Interviewer: The target is the NIF system FeS cluster assembly NifU C-terminal domain-containing protein from Sphingobium: MDDAVLGVLRPLINGDGLDLEVRRFDPMSGTLNLRLFDGKDPCTVCRMSADLLAEIALPIARKVDPRVRRITIEDDRPEDGR

The starting antibody Fv, numbered sequentially along each chain, with H: and L: marking its residues and the target's left unprefixed, is: VH: EVQLVESGGGLIQPGGSLRLSCVVSGFKYGFLFMSWIRQAPGKGLEWVSVIVGFRNTHYADSVKGRFTISRDSSQNTLYLQMNSLRAEDTAVYYCARNYLDDSAWGQGTLVTVSS VL: DIQMTQSPSPLSASVGDRVTITCQASQDIVLYLNWYQQKPGKAPKLLIHDTSNLQAGVPSRFSGSGSGTDFTFTISSLQPEDIATYYCQQQNVLAWTFGGGTKVEIK

Designer: All structures and binding effects here are computed predictions, not measurements.

Interviewer: The first round puts leucine in place of L:Val30, which has no stable contact, and phenylalanine in place of L:Tyr32, which rests against Lys63. What does that do to the strength of the complex?

Designer: It is predicted to strengthen it, so this becomes the baseline. L:Leu30 grazes Val8 and Val64, while L:Phe32 meets both Ile60 and Lys63. Together, the more hydrophobic side chains probably suit this helical surface.

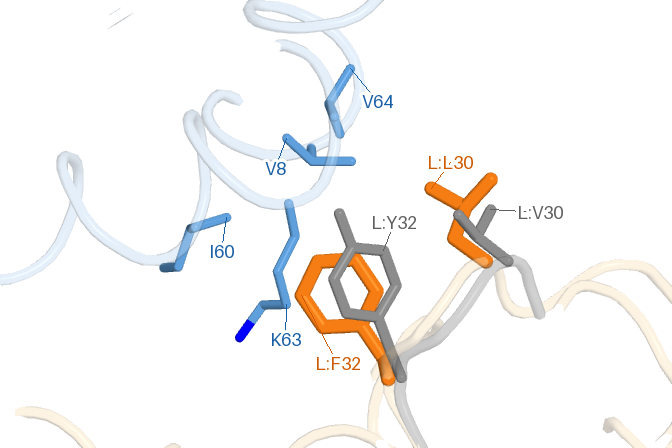
Phenylalanine in place of L:Tyr32 and leucine in place of L:Val30, old side chains gray and new orange, with the target's Val8, Ile60, Lys63 and Val64 blue. Dashes in these pictures mark polar contacts in a single prediction; the description keeps to bonds found in a majority of the models.

Interviewer: Take tryptophan in place of H:Tyr29, which contacts Ile56, histidine in place of H:Gly53, which grazes Asp16 and Met48, and glycine in place of L:Leu94, which brushes Pro11. Good idea or bad for binding?

Designer: Bad; predicted binding drops. H:His53 hydrogen-bonds to Asp16 and meets Met48, but neighbouring H:Phe54 loses Asp16. H:Trp29 only skims Glu55, and L:Gly94 leaves Pro11. The losses seem to outweigh the gains.

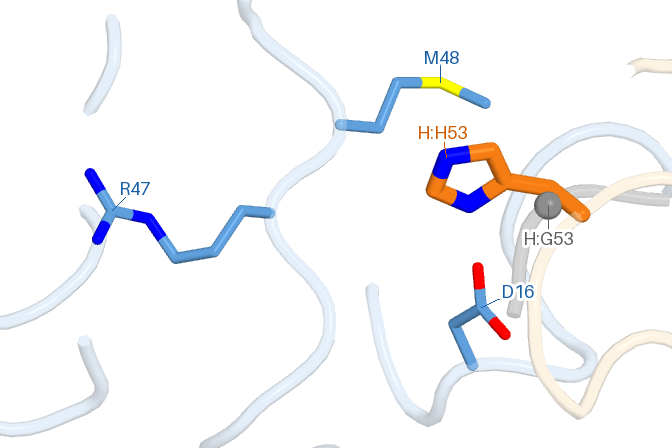
Histidine in place of H:Gly53, with Asp16, Arg47 and Met48.

Interviewer: Consider lysine in place of H:Gly53, serine in place of L:Leu30 and glutamate in place of L:Leu31. The old residues lightly touch Asp16 and Met48, Val8 and Val64, and Lys63, respectively. Would you expect a looser hold?

Designer: Yes, far looser in the prediction. No reliable bound arrangement emerges, so contacts cannot explain why.

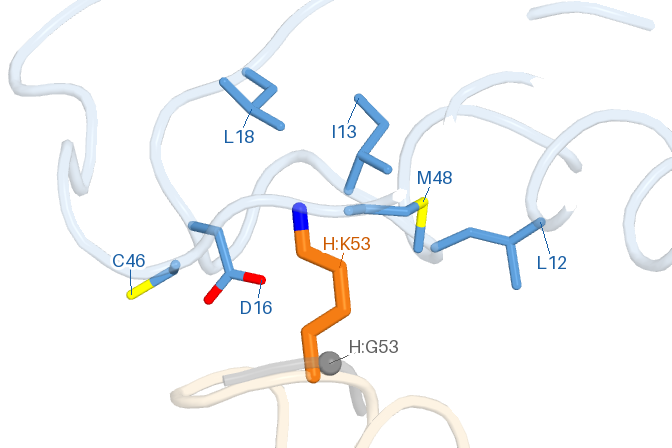
Lysine in place of H:Gly53, with Leu12, Asp16 and Met48.

Interviewer: H:Arg55 hydrogen-bonds to Asp16 and Asp41, H:Asn56 bonds to Pro11's backbone, and H:Tyr99 contacts Ile60. What's the binding outcome of asparagine, glutamate and leucine in their respective places?

Designer: A large predicted reduction, with no dependable structure for the complex. Disturbing the hydrogen bonds while adding negative charge near Asp16 is a possible cause.

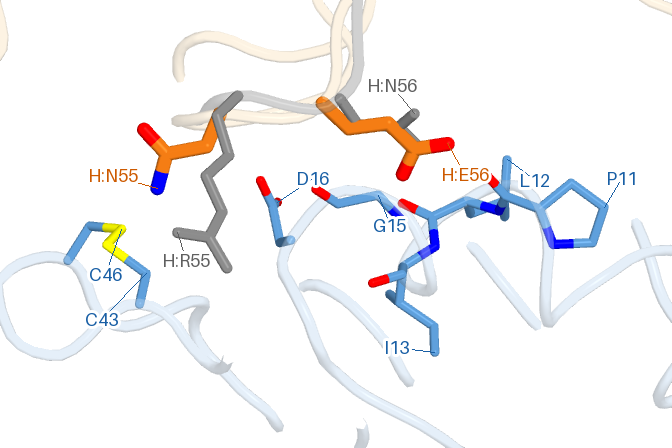
Asparagine in place of H:Arg55 and glutamate in place of H:Asn56, overlaid on the baseline pose with Pro11, Asp16 and Cys43.

Interviewer: Next come leucine in place of H:Gly30, which grazes Leu52, alanine in place of H:Phe33, which contacts Leu12 and Ile56, and tyrosine in place of L:Phe32, which meets Ile60 and Lys63. These would impair recognition. True?

Designer: True, modelled recognition suffers greatly. H:Leu30 still only grazes Leu52, H:Ala33 loses both partners, and L:Tyr32 loses Ile60. Reduced hydrophobic packing is the likely cost.

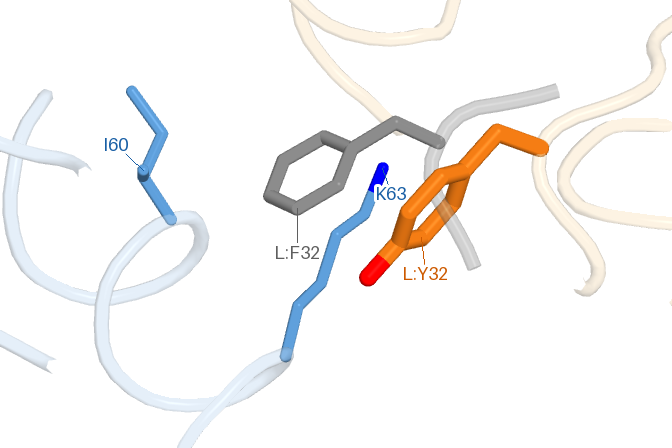
Tyrosine in place of L:Phe32, with Ile60 and Lys63.

Interviewer: H:Val52 contacts Leu12, H:Tyr99 contacts Ile60, and L:Leu30 brushes Val8 and Val64. Do methionine, phenylalanine and arginine in their respective places undermine what the baseline does well?

Designer: No, predicted binding keeps pace, and the baseline stays. H:Met52 retains Leu12, H:Phe99 adds Ile56, and L:Arg30 lies against Val64, but H:Arg55 loses a bond to Asp16's backbone. These changes may cancel out.

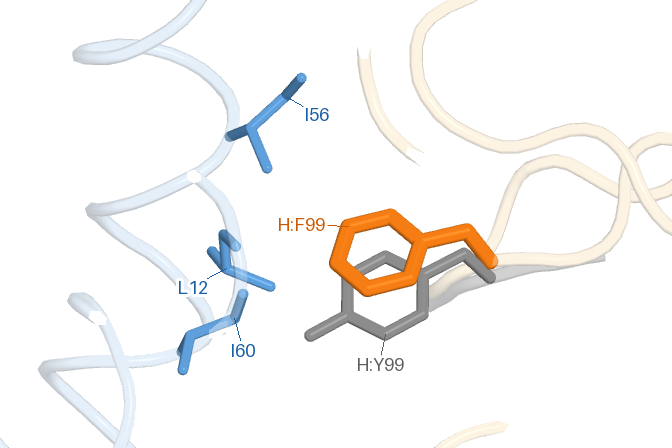
Phenylalanine in place of H:Tyr99, with Leu12, Ile56 and Ile60.

Interviewer: This round has phenylalanine in place of both H:Leu32, which contacts Met48 and Ile56, and H:Tyr99, which contacts Ile60, plus threonine in place of noncontacting L:Ser52. What happens to the strength of the complex?

Designer: Its computed strength rises, and all three replacements enter the baseline. H:Phe32 adds Leu52 and H:Phe99 adds Ile56, although H:Phe33 loses Ile56. L:Thr52 stays off the target. The new rings plausibly cover the hydrophobic helix face better, but neither is tested alone.

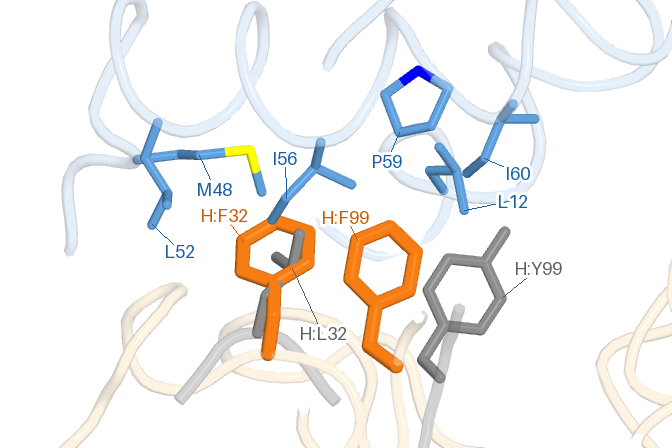
Phenylalanine in place of H:Leu32 and H:Tyr99, with Met48, Leu52, Ile56 and Ile60.

Interviewer: Now take tryptophan in place of H:Tyr29, currently against Glu55 and Ile56, isoleucine in place of H:Val52, against Leu12, and aspartate in place of H:Asn56, hydrogen-bonded to Pro11, Leu12 and Asp16. Good idea or bad?

Designer: Bad; predicted binding drops sharply. H:Trp29 and H:Ile52 keep the same partners, but H:Asp56 loses those bonds and only rests on Gly15. Aspartate lacks the amide that donates hydrogen bonds to backbone carbonyls, and Asp16 may repel it, so it is the main suspect.

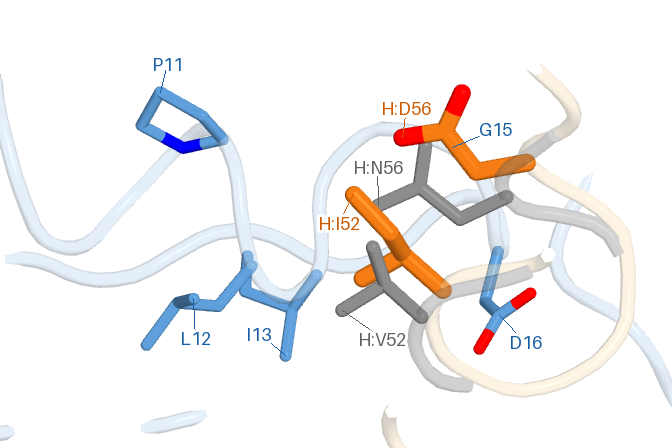
Aspartate in place of H:Asn56 and isoleucine in place of H:Val52, with Pro11, Leu12, Gly15 and Asp16.

Interviewer: Would you expect valine in place of H:Gly30, which skims Leu52, and isoleucine in place of H:Phe54, which covers Cys46, Arg47 and Met48, to loosen the hold?

Designer: Yes, the modelled hold loosens. H:Val30 has no lasting contact, while H:Ile54 keeps those partners and the backbone bond to Asp16. The contacts leave the drop largely unexplained.

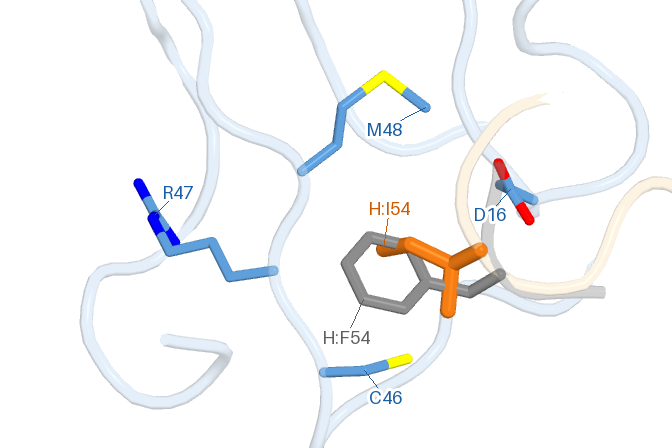
Isoleucine in place of H:Phe54, with Asp16, Cys46, Arg47 and Met48.

Interviewer: What's the binding outcome of lysine in place of H:Arg55, which engages Asp16, Asp41 and Cys43, methionine in place of H:Phe99, which contacts Ile56 and Ile60, and aspartate in place of L:Leu31, now without a stable contact?

Designer: A predicted reduction. H:Lys55 keeps its partners and adds a salt bridge to Asp41, and L:Asp31 forms one with Lys63. However, H:Met99 loses Ile60 and H:Tyr29 loses Glu55. Salt bridges compete with water and may not repay the lost packing.

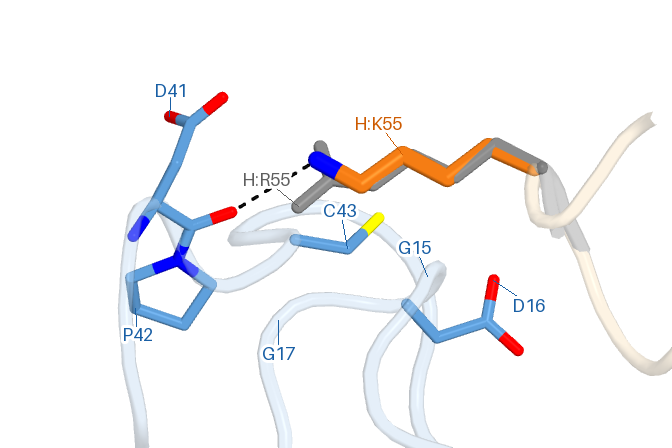
Lysine in place of H:Arg55, with Asp16, Asp41 and Cys43.

Interviewer: H:Tyr29 meets Glu55 and Ile56, H:Phe32 meets Met48, Leu52 and Ile56, and L:Leu31 has no regular partner. Histidine, leucine and phenylalanine in their respective places would impair recognition. True?

Designer: True, and severely, by prediction. H:His29 only brushes Leu52, H:Leu32 loses Leu52, and L:Phe31 gains nothing. H:Asn56 and H:Phe99 also lose contacts, suggesting that smaller side chains along the helix unsettle the wider fit.

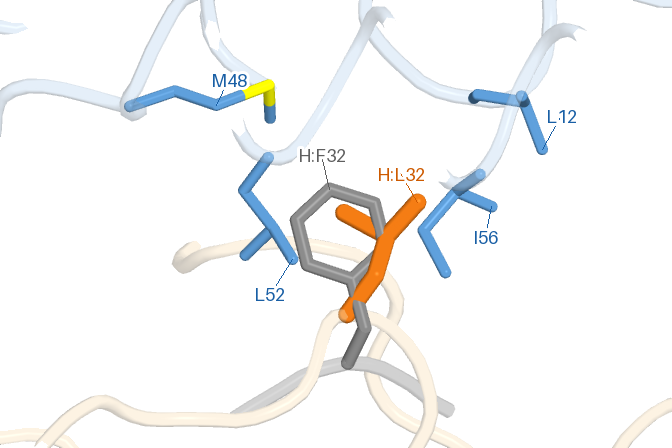
Leucine in place of H:Phe32, with Met48, Leu52 and Ile56.

Interviewer: Consider glutamine in place of H:Tyr29, against Glu55 and Ile56, glycine in place of H:Val52, against Leu12, and serine in place of H:Arg55, against Asp16, Asp41 and Cys43. Does that undermine the baseline?

Designer: Yes, it badly undermines predicted binding. The binder cannot be placed with confidence, so lost packing and reach are only a guess at the cause.

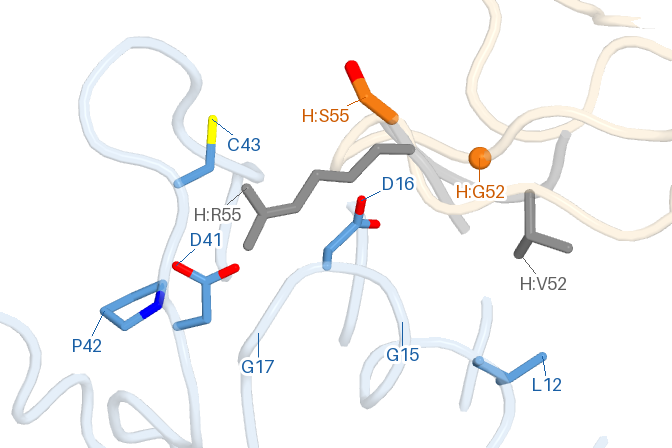
Serine in place of H:Arg55 and glycine in place of H:Val52, overlaid on the baseline pose with Leu12, Asp16 and Asp41.

Interviewer: What do leucine in place of L:Phe32, which contacts Lys63, and valine in place of L:Leu94, which contacts Pro11, do to the strength of the complex?

Designer: Nothing notable is predicted, and the baseline stands. L:Val94 keeps Pro11, while L:Leu32 and L:Asp50 stop packing against Lys63. New contacts from L:Leu31 to Ile60 and L:Val93 to Val8 may compensate.

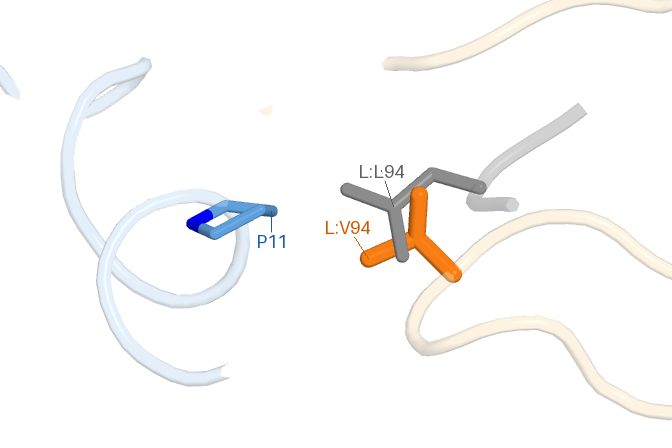
Valine in place of L:Leu94, with Pro11.

Interviewer: How about phenylalanine in place of H:Tyr29, against Glu55 and Ile56, with arginine in place of H:Gly53, which grazes Asp16 and Met48? Good idea or bad?

Designer: Bad; computed binding falls steeply. H:Arg53 reaches Met48 and Leu52, but H:Phe29 disengages and H:Phe54 loses its backbone bond to Asp16. That bond also disappears in the variant carrying H:His53, so bulk here may displace the loop.

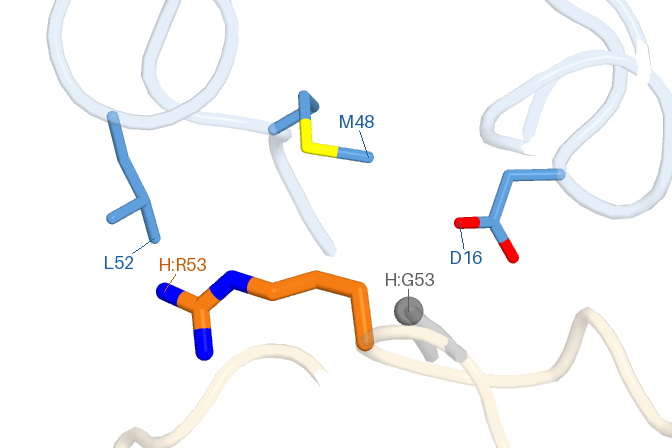
Arginine in place of H:Gly53, with Asp16, Met48 and Leu52.

Interviewer: This round puts glutamine in place of H:Leu100, which contacts Pro59, with leucine in place of H:Asn98 and serine in place of L:Asn53, both without stable contacts. Would you expect the hold to loosen?

Designer: No, it is predicted to tighten, and these replacements join the baseline. H:Gln100 keeps Pro59 and hydrogen-bonds to Lys63, whose charged tip suits an amide oxygen. That may explain the gain, though the other two, still off the target, could help indirectly.

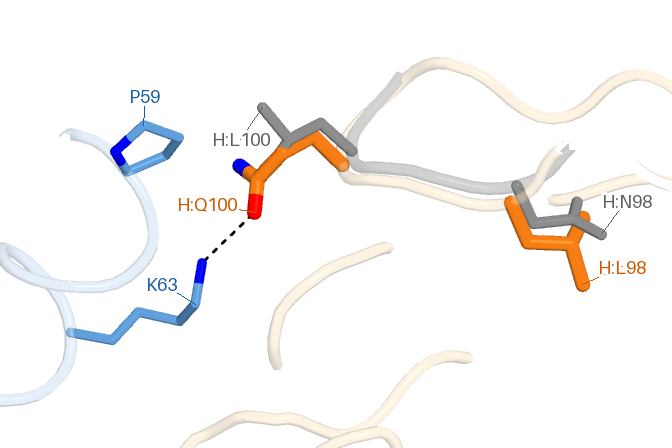
Glutamine in place of H:Leu100 and leucine in place of H:Asn98, with Pro59 and Lys63.

Interviewer: What's the binding outcome of isoleucine in place of H:Met34 and leucine in place of L:Asn92, where neither old residue consistently touches the target?

Designer: A modelled reduction. H:Ile34 stays clear, L:Leu92 brushes Val8, and L:Phe32 gains Val64, but L:Leu94 loses Pro11. These small shifts offer no clear explanation.

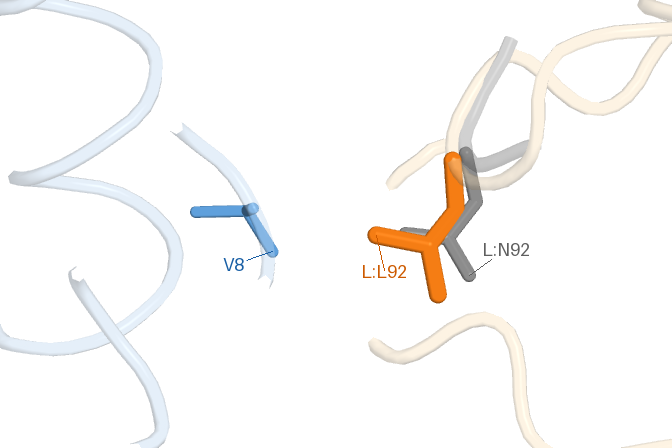
Leucine in place of L:Asn92, with Val8.

Interviewer: Take alanine in place of H:Tyr29, against Ile56, and tyrosine in place of both H:Phe32, against Met48, Leu52 and Ile56, and H:Phe99, against Ile56, Pro59 and Ile60. Recognition would be impaired. True?

Designer: True, the predicted impairment is large. H:Ala29 loses contact, H:Tyr32 loses Leu52, and H:Tyr99 bonds to Ile56's backbone but loses Pro59. H:Asn56 also gives up its bonds to Leu12 and Asp16. Removing a ring and adding hydroxyls probably fits this hydrophobic face poorly.

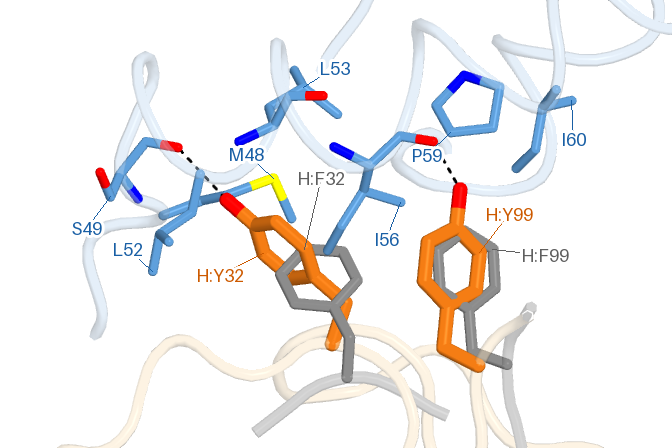
Tyrosine in place of H:Phe32 and H:Phe99, with Met48, Leu52, Ile56, Pro59 and Ile60.

Interviewer: Which design comes out best overall?

Designer: The one carrying H:Phe32, H:Leu98, H:Phe99, H:Gln100, L:Leu30, L:Phe32, L:Thr52 and L:Ser53. Its interface is modelled with confidence, and it is predicted to bind far better than the start: VH: EVQLVESGGGLIQPGGSLRLSCVVSGFKYGFFFMSWIRQAPGKGLEWVSVIVGFRNTHYADSVKGRFTISRDSSQNTLYLQMNSLRAEDTAVYYCARLFQDDSAWGQGTLVTVSS VL: DIQMTQSPSPLSASVGDRVTITCQASQDILLFLNWYQQKPGKAPKLLIHDTTSLQAGVPSRFSGSGSGTDFTFTISSLQPEDIATYYCQQQNVLAWTFGGGTKVEIK

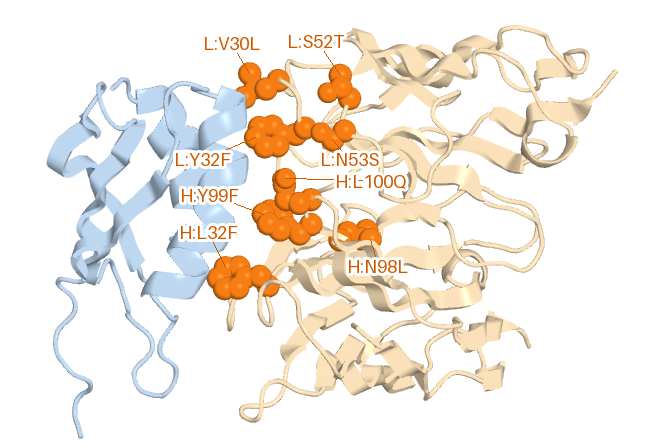
The final complex, target pale blue and binder pale orange, with side chains that differ from the start as orange spheres.

Interviewer: What does this target want from a binder?

Designer: The predictions favor broad hydrophobic cover. That means phenylalanines at H:32, H:33 and H:99 over Leu12, Met48, Leu52, Ile56, Pro59 and Ile60, with H:Tyr29 on Ile56 and H:Phe54 along Cys46 to Met48.

They also favor precisely placed polar groups: H:Asn56 bonding to the backbone of Pro11 and Leu12, H:Arg55 spanning Asp16 and Asp41, and H:Gln100 and L:Asp50 meeting Lys63. Nonpolar side chains suit H:52, L:32 and L:94, with some latitude in shape.

They disfavor bulk at H:53, negative charge at H:56, and giving up the heavy chain's contacting rings, even when new salt bridges or hydrogen bonds appear. Every round combines replacements, so each single-position preference remains an inference.